# Variants of a minibinder against the ATP-binding protein WtpC

The target is WtpC, the ATP-binding protein of a molybdate/tungstate importer.

Target sequence: MLEIRDVHKSFGKQKVLNGVSLKVSPGELQVLIGLNGSGKTTLLKILTGLLEPDKGKVQIGGRDVTQLPPEERYIGYVPQHTALFSHLTVKENILYSLHHGRGSEETFRHMVDLLALEPYLGRKPGELSGGYRSRVALARALTSTPKAMLLDEPITEVDRAKKEHILPLFRSVLVEMNIPVLYITHDPWEAEQIGTSFSIMKDGNVTRINSPAEAFAIVREQALCDGE

The binder is a helical minibinder of 81 residues.

Starting sequence: MITIEDLEKFDTTEELMDFVMKVVDEKYKEDFKEIAKIMKDVNYKFDKEKIVRIIAKGLNGEVSKLTLIDVLFMHAALPNN

A model of the two together, with the target as the first chain:
């Protein structure tokens, strides 16, 4: 269980999070649909322990982690820009946690099989497409055996047609791990492809929604306001 | 034993990471060089208090070098507000 309750955060006079509550169960892949300026980065920093909330609680696996530093939370994080170690092979990147005393050999073999990475294990990240770099980042995060996963727009570099093949694959892998997963995107279409449940984030507030369709109007309005 | 005060004397991420690279075992130096490069590439805003804390823990053996690297990676990968 990943849970946040009534989380607030301000920077000076600017209120960024205004009483955010969110709950993600084991095996749930909740998509948080958020636009730029919604407070998603601040929320991610609070979940990972990089930033402390002004008010509220964070719980992972029933444990209150609100005051714990990142190294004590055991969260897997997949960033918007895949930050793989360019000097290491794909295999070395994925096994990084295991070689340094964390993770599971069984999970490594499982991730390589599920993400079809076997032919690429000896290559370096610079030799891969964006879609395969994203798969490697996912495999590395999951091989560490995290208690919860946070994915922050993880396939930004992949075009729509290729996303149609990657998103069902990611959904299958993430759901099988049976841990809480929070997937963050600004694109309601991605939410449709990957999510088992949905929330929308706007103006520092999070609301559970029944389907990504409820978010399409908000995304369109934001695009018109930005002069698109 | 390396203290937080010892590390707080550095004024930039680059100075601090250069020190880390000098004191860690040779097998980790490329890992820390890559993190420093990522921090520079994303224009990481130096959060001295939080980075110094985890670096001190890692250099003193209170957490593994893996844990130190993972936490520094999170700092580099999540953009500053």
């Amino acid at each position: 269980m990943l849970e946040i309750r009534d989380v607030h955060k301000s920077f000076g006079k600017q209120k960024v999070l205004n009483g955010v509550s969110l709950k993600v169960s084991p095996g749930e892949l909740q998509v948080l649909i958020g636009l730029n300026g919604s407070g998603k980065t601040t929320l991610l920093k609070i979940l990972t322990g990089l930033l402390e909330p002004d008010k509220g609680k964070v719980q992972i696996g029933g444990r209150d982690v609100t005051q714990l530093p990142p190294e004590e939370r055991y969260i897997g994080y997949v960033p918007q820009h895949t930050a793989l170690f360019s000097h290491l092979t794909v295999k070395e990147n994925i096994l990084y946690s295991l070689h340094h005393g964390r993770g599971s050999e069984e999970t490594f073999r499982h991730m390589v099989d599920l993400l079809a990475l076997e032919p690429y294990l000896g290559r370096k990240p610079g030799e891969l497409s964006g879609g395969y770099r994203s798969r490697v980042a996912l495999a590395r995060a999951l091989t560490s055996t995290p208690k919860a996963m946070l994915l922050d727009e993880p396939i930004t570099e992949v075009d729509r047609a290729k996303k149609e093949h990657i998103l069902p694959l990611f959904r299958s892998v993430l759901v099988e791990m049976n841990i809480p997963v929070l997937y963050i995107t600004h694109d309601p279409w991605e939410a449709e492809q990957i999510g088992t449940s949905f929330s929308i984030m706007k103006d520092g507030n999070v609301t559970r929604i029944n389907s990504p369709a409820e978010a399409f109007a908000i995304v369109r309005e934001q695009a018109l306001c930005d002069g698109e | 034993m390396i203290t937080i005060e010892d590390l707080e004397k550095f004024d930039t991420t680059e100075e601090l990471m250069d020190f880390v690279m000098k004191v860690v075992d040779e097998k980790y130096k490329e890992d820390f060089k890559e993190i420093a490069k990522i921090m520079k590439d994303v224009n990481y805003k130096f959060d001295k208090e939080k980075i110094v804390r985890i670096i001190a823990k890692g250099l003193n053996g209170e957490v593994s070098k893996l844990t130190l690297i993972d936490v520094l990676f999170m700092h580099a990968a999540l953009p500053n507000n």

The site on the target includes a loop running from P79 to H87, the nearby helical residue Y96, the acidic pair E71 and E72, and a largely nonpolar patch around L44, L50 and Y77. The binder faces it with helices 3, 4 and 5.

All structures and effects on binding are a prediction model's presumably sensible estimates, and none is measured. Each trial mutates the template, meaning the best design so far, and is compared with it.

## Trial 1: M74Y

With M74Y, predicted affinity is lower, and the starting design remains the template. M74, on binder helix 5, rests against target L50. The tyrosine variant cannot be placed reliably on the target, so its contacts are unknown. A rigid ring may fit poorly where a flexible methionine can adapt.

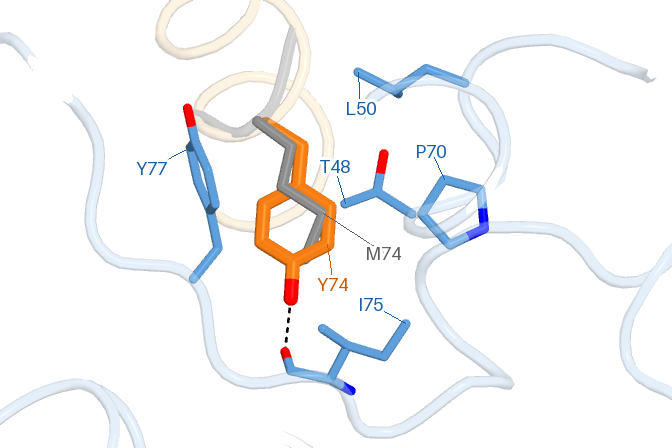
M74Y near target T48, L50 and Y77, with the old side chain in gray, the new one in orange and target residues in blue. Each close-up shows one of several predicted models, with close polar atoms joined by dashes; a bond that most other predictions lack is treated as absent in the text.

## Trial 2: D70N

D70N leaves predicted affinity about the same and is not kept. Neither aspartate nor asparagine at this helix 5 position makes a consistent contact with the target, which suggests that the negative charge matters little in this template.

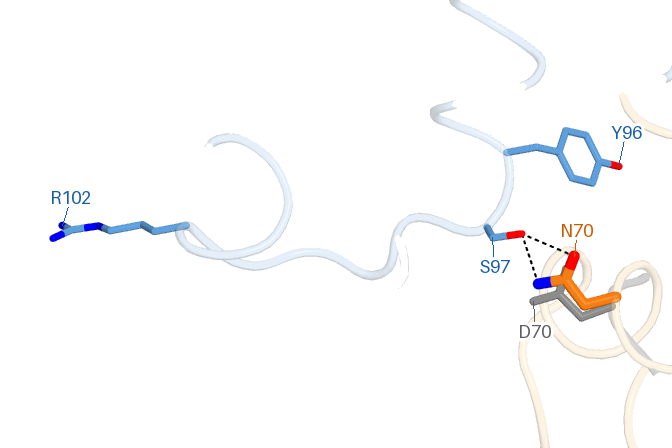
D70N with target Y96, S97 and R102.

## Trial 3: L66I

L66I is predicted to have little effect on binding, so leucine stays. On binder helix 5, L66 lies against target Y96. Isoleucine holds that contact and also reaches target H100, without evident benefit. Either nonpolar isomer seems adequate here.

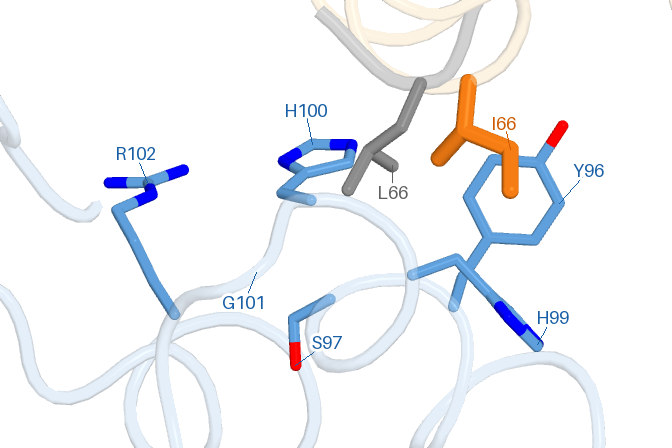
L66I beside target Y96, S97 and H100.

## Trial 4: K57E

Predicted affinity is far lower with K57E, and the mutation is dropped. K57, on binder helix 4, forms a salt bridge with target E71, whereas the glutamate variant has no dependable bound arrangement. The likely cause is that reversing the charge turns attraction into repulsion beside target E71 and E72.

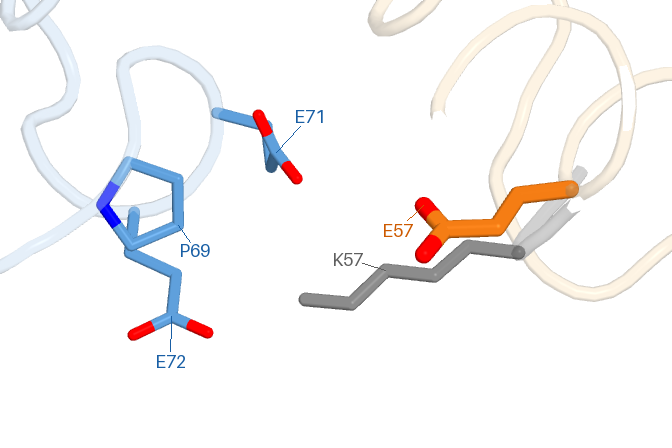
K57E with target P69, E71 and E72.

## Trial 5: K65V

K65V is predicted to improve binding, and this variant becomes the template. Neither the lysine nor the valine, on binder helix 5, touches the target consistently in this comparison, so the contacts do not explain the gain.

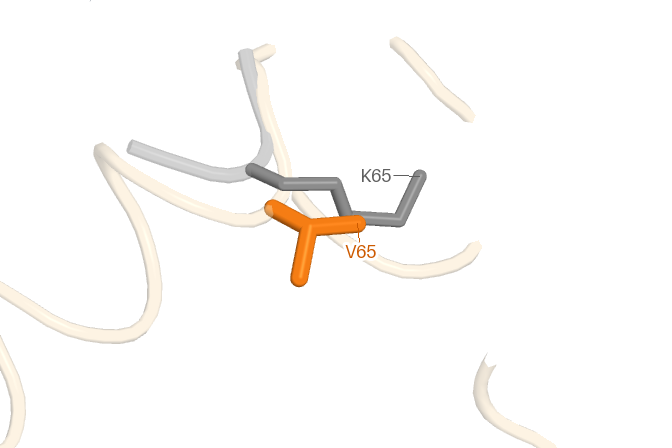
K65V, with no target residue close enough to be drawn.

## Trial 6: E30H, E34T, K50Y and P79Q

Together, E30H, E34T, K50Y and P79Q are predicted to impair binding, and none is kept. On binder helix 3, H30 stays against target H87 and adds a hydrogen bond to it. Binder T34 still meets target F85, but hydrogen-bonds to H87 where glutamate bonded to S86. On helix 4, Y50 retains the lysine's contact with target L50 but loses its salt bridge to E52. The binder's loop residue P79 rests on target T41, while Q79 only grazes K45.

Elsewhere, binder D31 loses its hydrogen bonds to target H87 and Y96, and binder R53 its salt bridge to E71. These polar losses plausibly outweigh the new bonds, though no single mutation can be blamed.

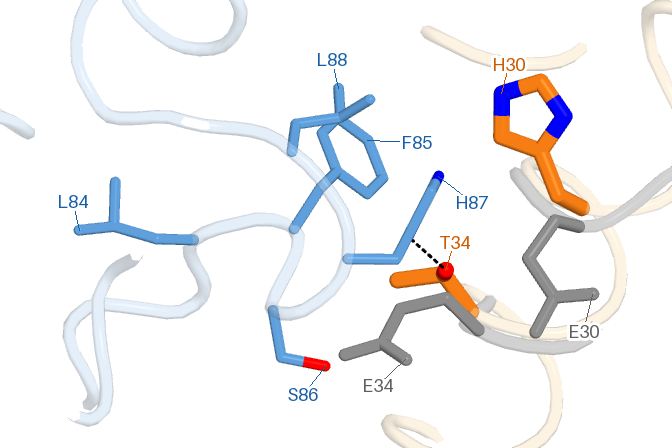
E34T and E30H along target F85, S86 and H87.

## Trial 7: D70A

D70A gives lower predicted affinity, so aspartate stays. In the current template, binder D70 touches target H99, while alanine touches L98 instead. Since asparagine is tolerated in trial 2, a polar side chain of this size may matter more than its charge, although the two trials use different templates.

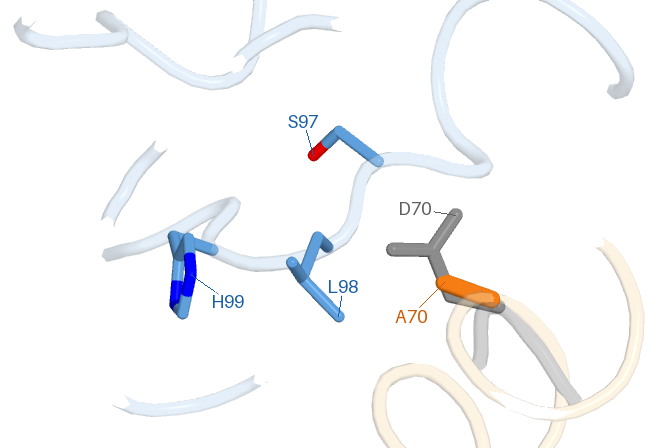
D70A near target S97, L98 and H99.

## Trial 8: E30F

E30F is predicted to impair binding and is set aside. Both side chains lie against target H87 from binder helix 3. The variant also gains a hydrogen bond from binder K50 to the backbone of target L50, and a contact between binder L66 and target H100. The contacts therefore leave the decline unexplained, though the position may prefer a polar group.

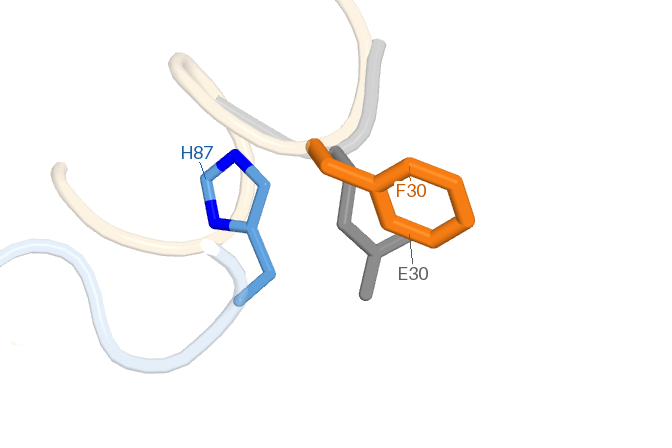
E30F beside target H87.

## Trial 9: I54Y

Predicted affinity is lower for I54Y, and the template is unchanged. Like isoleucine, tyrosine at this helix 4 position only brushes target E71. Binder T67 and M74 gain contacts with target E71 and P70, respectively, but salt bridges disappear from binder K50 to target E52 and from binder R53 and K57 to target E71. The bulky ring may disturb how its charged neighbours meet the target.

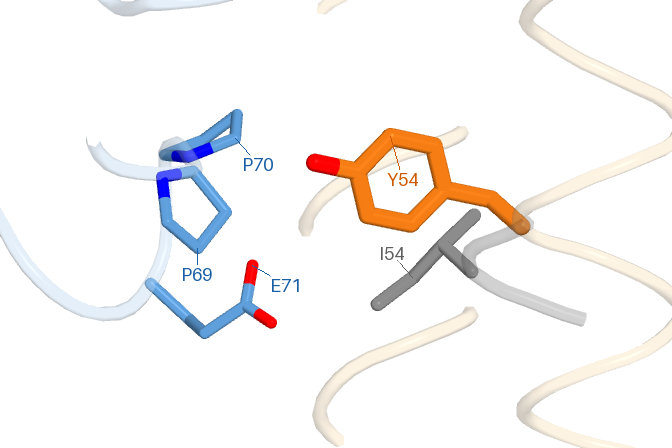
I54Y with target P69, P70 and E71.

## Trial 10: R53F

R53F lowers predicted affinity and is not carried forward. Arginine on binder helix 4 forms a salt bridge with target E71, while phenylalanine finds no lasting partner. Binder K57 also loses a salt bridge to target E72. A new contact between binder T67 and target E71 apparently cannot replace charge pairing at this acidic patch.

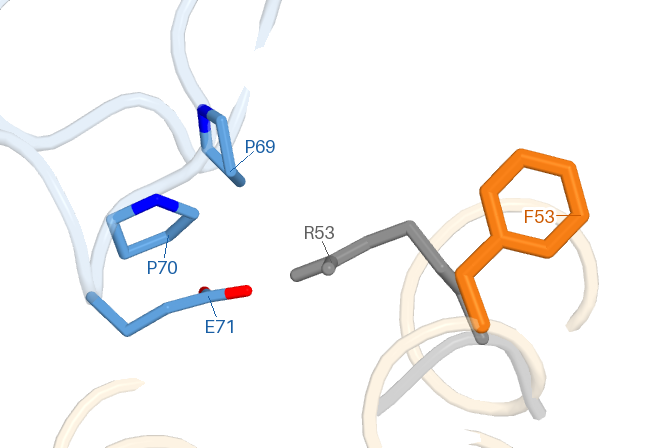
R53F near target P69, P70 and E71.

## Trial 11: I54M

I54M is predicted to impair binding, so isoleucine stays. Methionine makes fuller contact with target E71, and binder T67 now touches that residue too. However, binder R53 and K57 lose salt bridges to target E71 and E72, respectively, and binder V71 loses contact with E71. As with tyrosine, a longer side chain seems to come at the expense of neighbouring charge pairs.

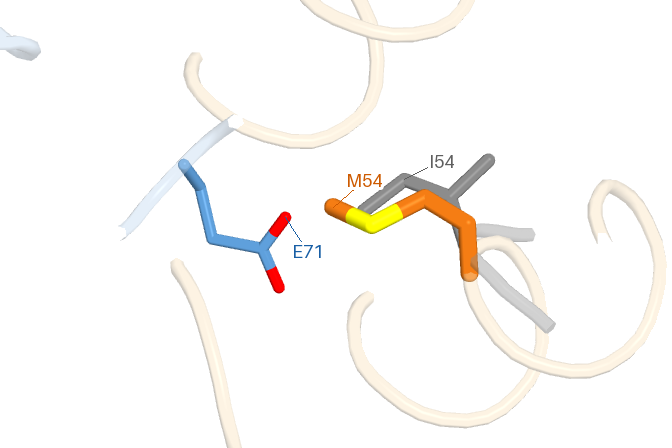
I54M beside target E71.

## Trial 12: I35A

With I35A, predicted affinity is lower, and the template stands. I35, on binder helix 3, touches target F85 lightly, and alanine makes no persistent contact. Binder E34, I38 and A77 gain contacts with target H87, A83 and Y77, respectively, while binder K50 loses its salt bridge to target E52. Isoleucine may help support the binder's helices, beyond its small direct contribution.

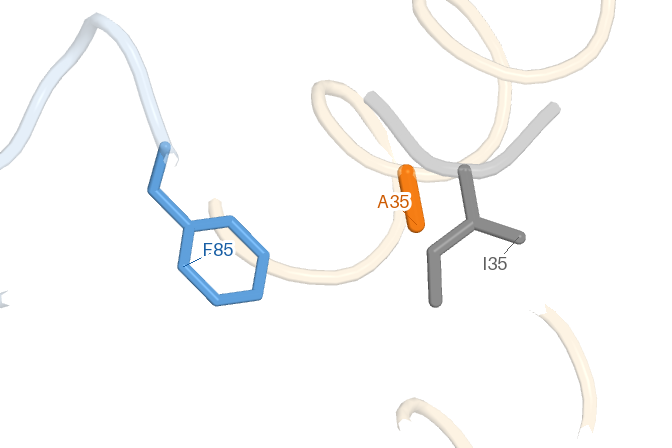
I35A near target F85.

## Trial 13: F73Q

Predicted affinity is far higher with F73Q, which joins K65V in the template. Phenylalanine on binder helix 5 lies against target A83 and F85. Glutamine sits against target T82 and A83 and hydrogen-bonds to the A83 backbone. Loops often leave backbone groups available, and satisfying one with an amide, as a phenyl ring cannot, is a plausible source of the gain.

Helix 3 also engages the loop more, with binder D31, E34 and I38 newly touching target F85, L84 and A83, respectively. Binder I69, V71 and A77 give up their respective contacts with target Y96, E71 and P79.

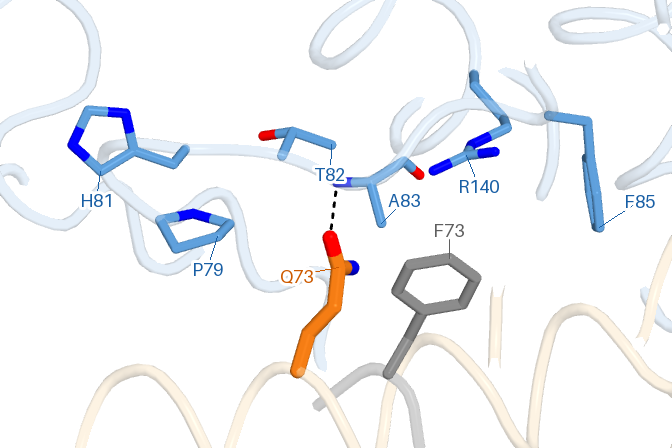
F73Q among target P79, T82, A83 and F85.

## Trial 14: E34D

E34D is predicted to impair binding, and the template is unchanged. Glutamate on binder helix 3 lies along target L84 and F85. The shorter aspartate trades that packing for hydrogen bonds to target S86, including its backbone. Binder R53 and Q73 gain contacts with target P69 and F85, but binder D31, I38 and V63 lose packing against target Y96, A83 and E71, respectively. In this template, the new bonds seem not to repay the lost packing.

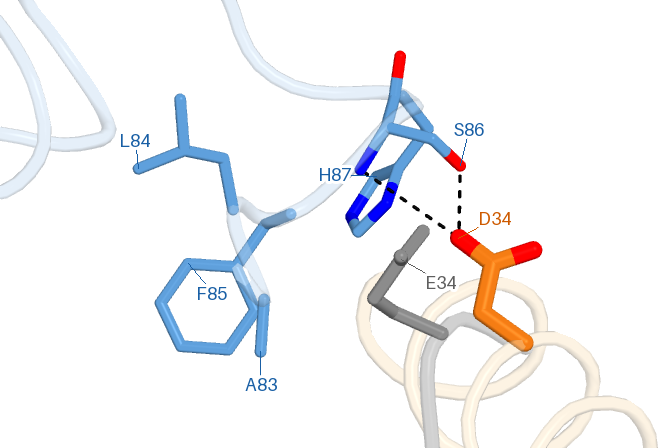
E34D along target L84, F85 and S86.

## Trial 15: T13S, E34D, I69F and P79A

The combination of T13S, E34D, I69F and P79A is predicted to improve binding, and all four enter the template. Binder position 13, on helix 2, has no regular target contact before or after. Binder D34 gives up target L84, lies against F85 and S86, and hydrogen-bonds to the S86 side chain and backbone. On helix 5, F69 spreads across target A83, L84 and F85, where isoleucine meets only F85.

Binder A79 lacks the proline's backbone hydrogen bond to target K45, and binder N80 also loses its bond to K45. Binder Q73 gains contact with target P79. Because E34D alone lowers predicted affinity on the same template, the gain depends on something among the other mutations. Broader loop coverage by F69 is a reasonable candidate, but no variant isolates it.

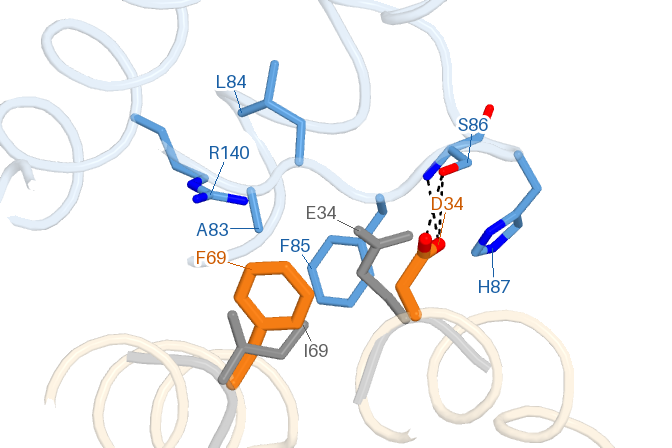
E34D and I69F with target A83, L84, F85 and S86.

## Trial 16: E30Q

Predicted affinity is essentially unchanged by E30Q, so glutamate stays. Both side chains rest against target H87. Taken with the decline for phenylalanine, this suggests that binder position 30 suits a flexible polar residue, with or without a charge.

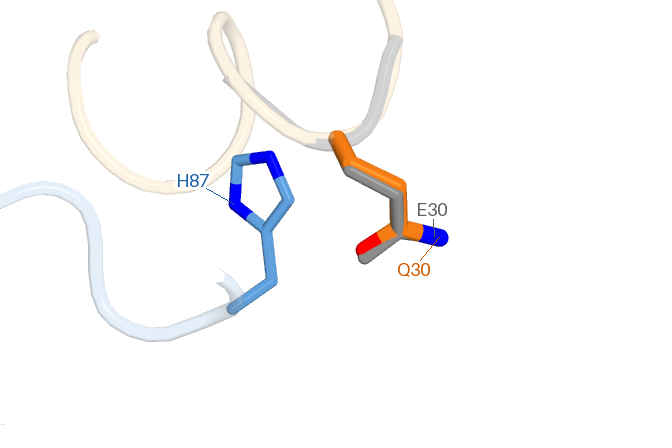
E30Q beside target H87.

## Trial 17: I54V

I54V makes little difference to predicted affinity and is not adopted. In this template, binder I54 sits against target E71, which the shorter valine only skims. Binder K57 gains a salt bridge to target E72, and binder V71 a contact with E71. Unlike tyrosine and methionine, a compact branched residue appears to leave helix 4's charge pairs intact.

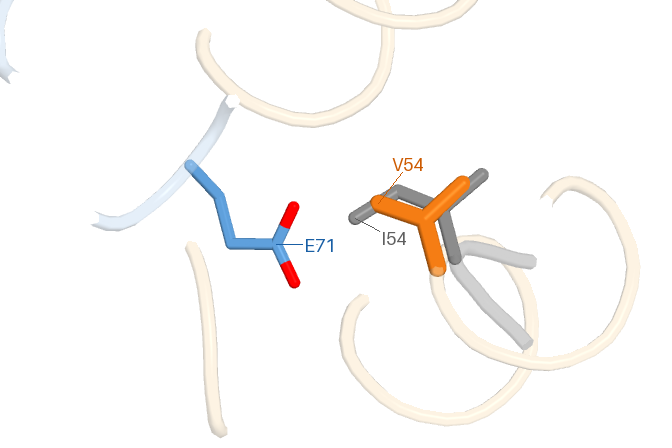
I54V next to target E71.

## Trial 18: D31E, D34L, Q73K and N81F

With D31E, D34L, Q73K and N81F together, predicted affinity is far lower, and all are discarded. On binder helix 3, E31 keeps contact with target F85 and a hydrogen bond to H87, and bonds to S86, but loses Y96. Binder L34 loses the aspartate's packing and its hydrogen bonds to target S86.

Binder K73 stays against target P79 and A83, but lacks the A83 backbone bond and brings a positive charge close to target R140. At the binder's end, F81 touches target F11 in place of the asparagine's T41 contact and K45 hydrogen bond. Binder L66 gains target F85, while binder I38, F69 and A77 lose target A83, L84 and Y77, respectively. Lost hydrogen bonds and charge repulsion probably both contribute, but their shares cannot be separated.

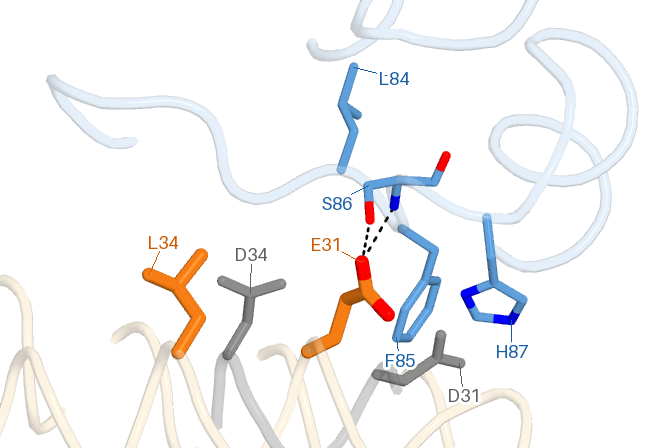
D31E and D34L with target L84, F85, S86 and H87, the old binder superimposed on the new pose.

## The final design

The best design overall is the template from trial 15, carrying T13S, E34D, K65V, I69F, F73Q and P79A. Its predicted affinity is far higher than that of the starting design, and its interface is modelled with confidence.

Final sequence: MITIEDLEKFDTSEELMDFVMKVVDEKYKEDFKDIAKIMKDVNYKFDKEKIVRIIAKGLNGEVSVLTLFDVLQMHAALANN

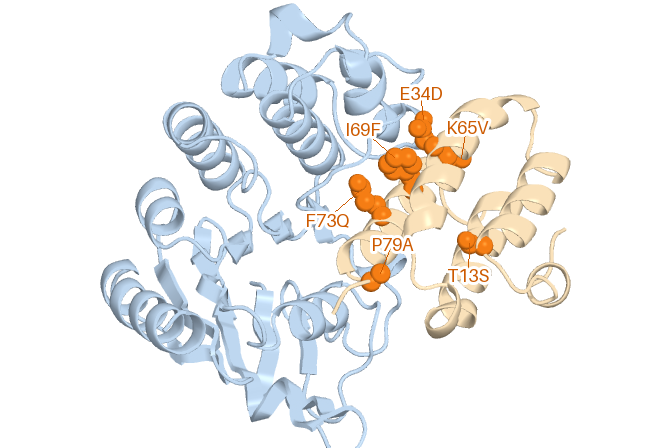
The whole final complex, with the target in pale blue, the binder in pale orange and side chains that differ from the start as orange spheres.

## What this target wants from a binder

Along the target loop from P79 to H87, the predictions favor hydrogen bonds combined with close packing. The clearest case is glutamine at binder position 73, bonded to the backbone of target A83. In the final design, binder D31 bonds to target H87 and Y96, D34 bonds to target S86, and F69 covers target A83 to F85. D34 and F69 are favored only as part of a group of mutations. At binder position 30, glutamate or glutamine is preferred to phenylalanine, and at 35, isoleucine to alanine.

Opposite the target's acidic E52, E71 and E72, the predictions favor positive side chains on binder helix 4. The evidence is direct for K57 and R53 and indirect for K50. Between them, position 54 does best with isoleucine or valine.

Binder helix 5 supplies much of the nonpolar contact. V65 and L66 lie against target Y96 in the final design, while M74 and L78 cover the patch around target L44, L50 and Y77. Binder position 66 also accepts isoleucine, and position 70 accepts aspartate or asparagine.

The predictions argue against a negative charge at binder position 57, phenylalanine at 53, longer side chains at 54, tyrosine at 74 and alanine at 70. With less certainty, they also disfavor a positive charge near target R140 and combinations that strip hydrogen bonds from the target loop.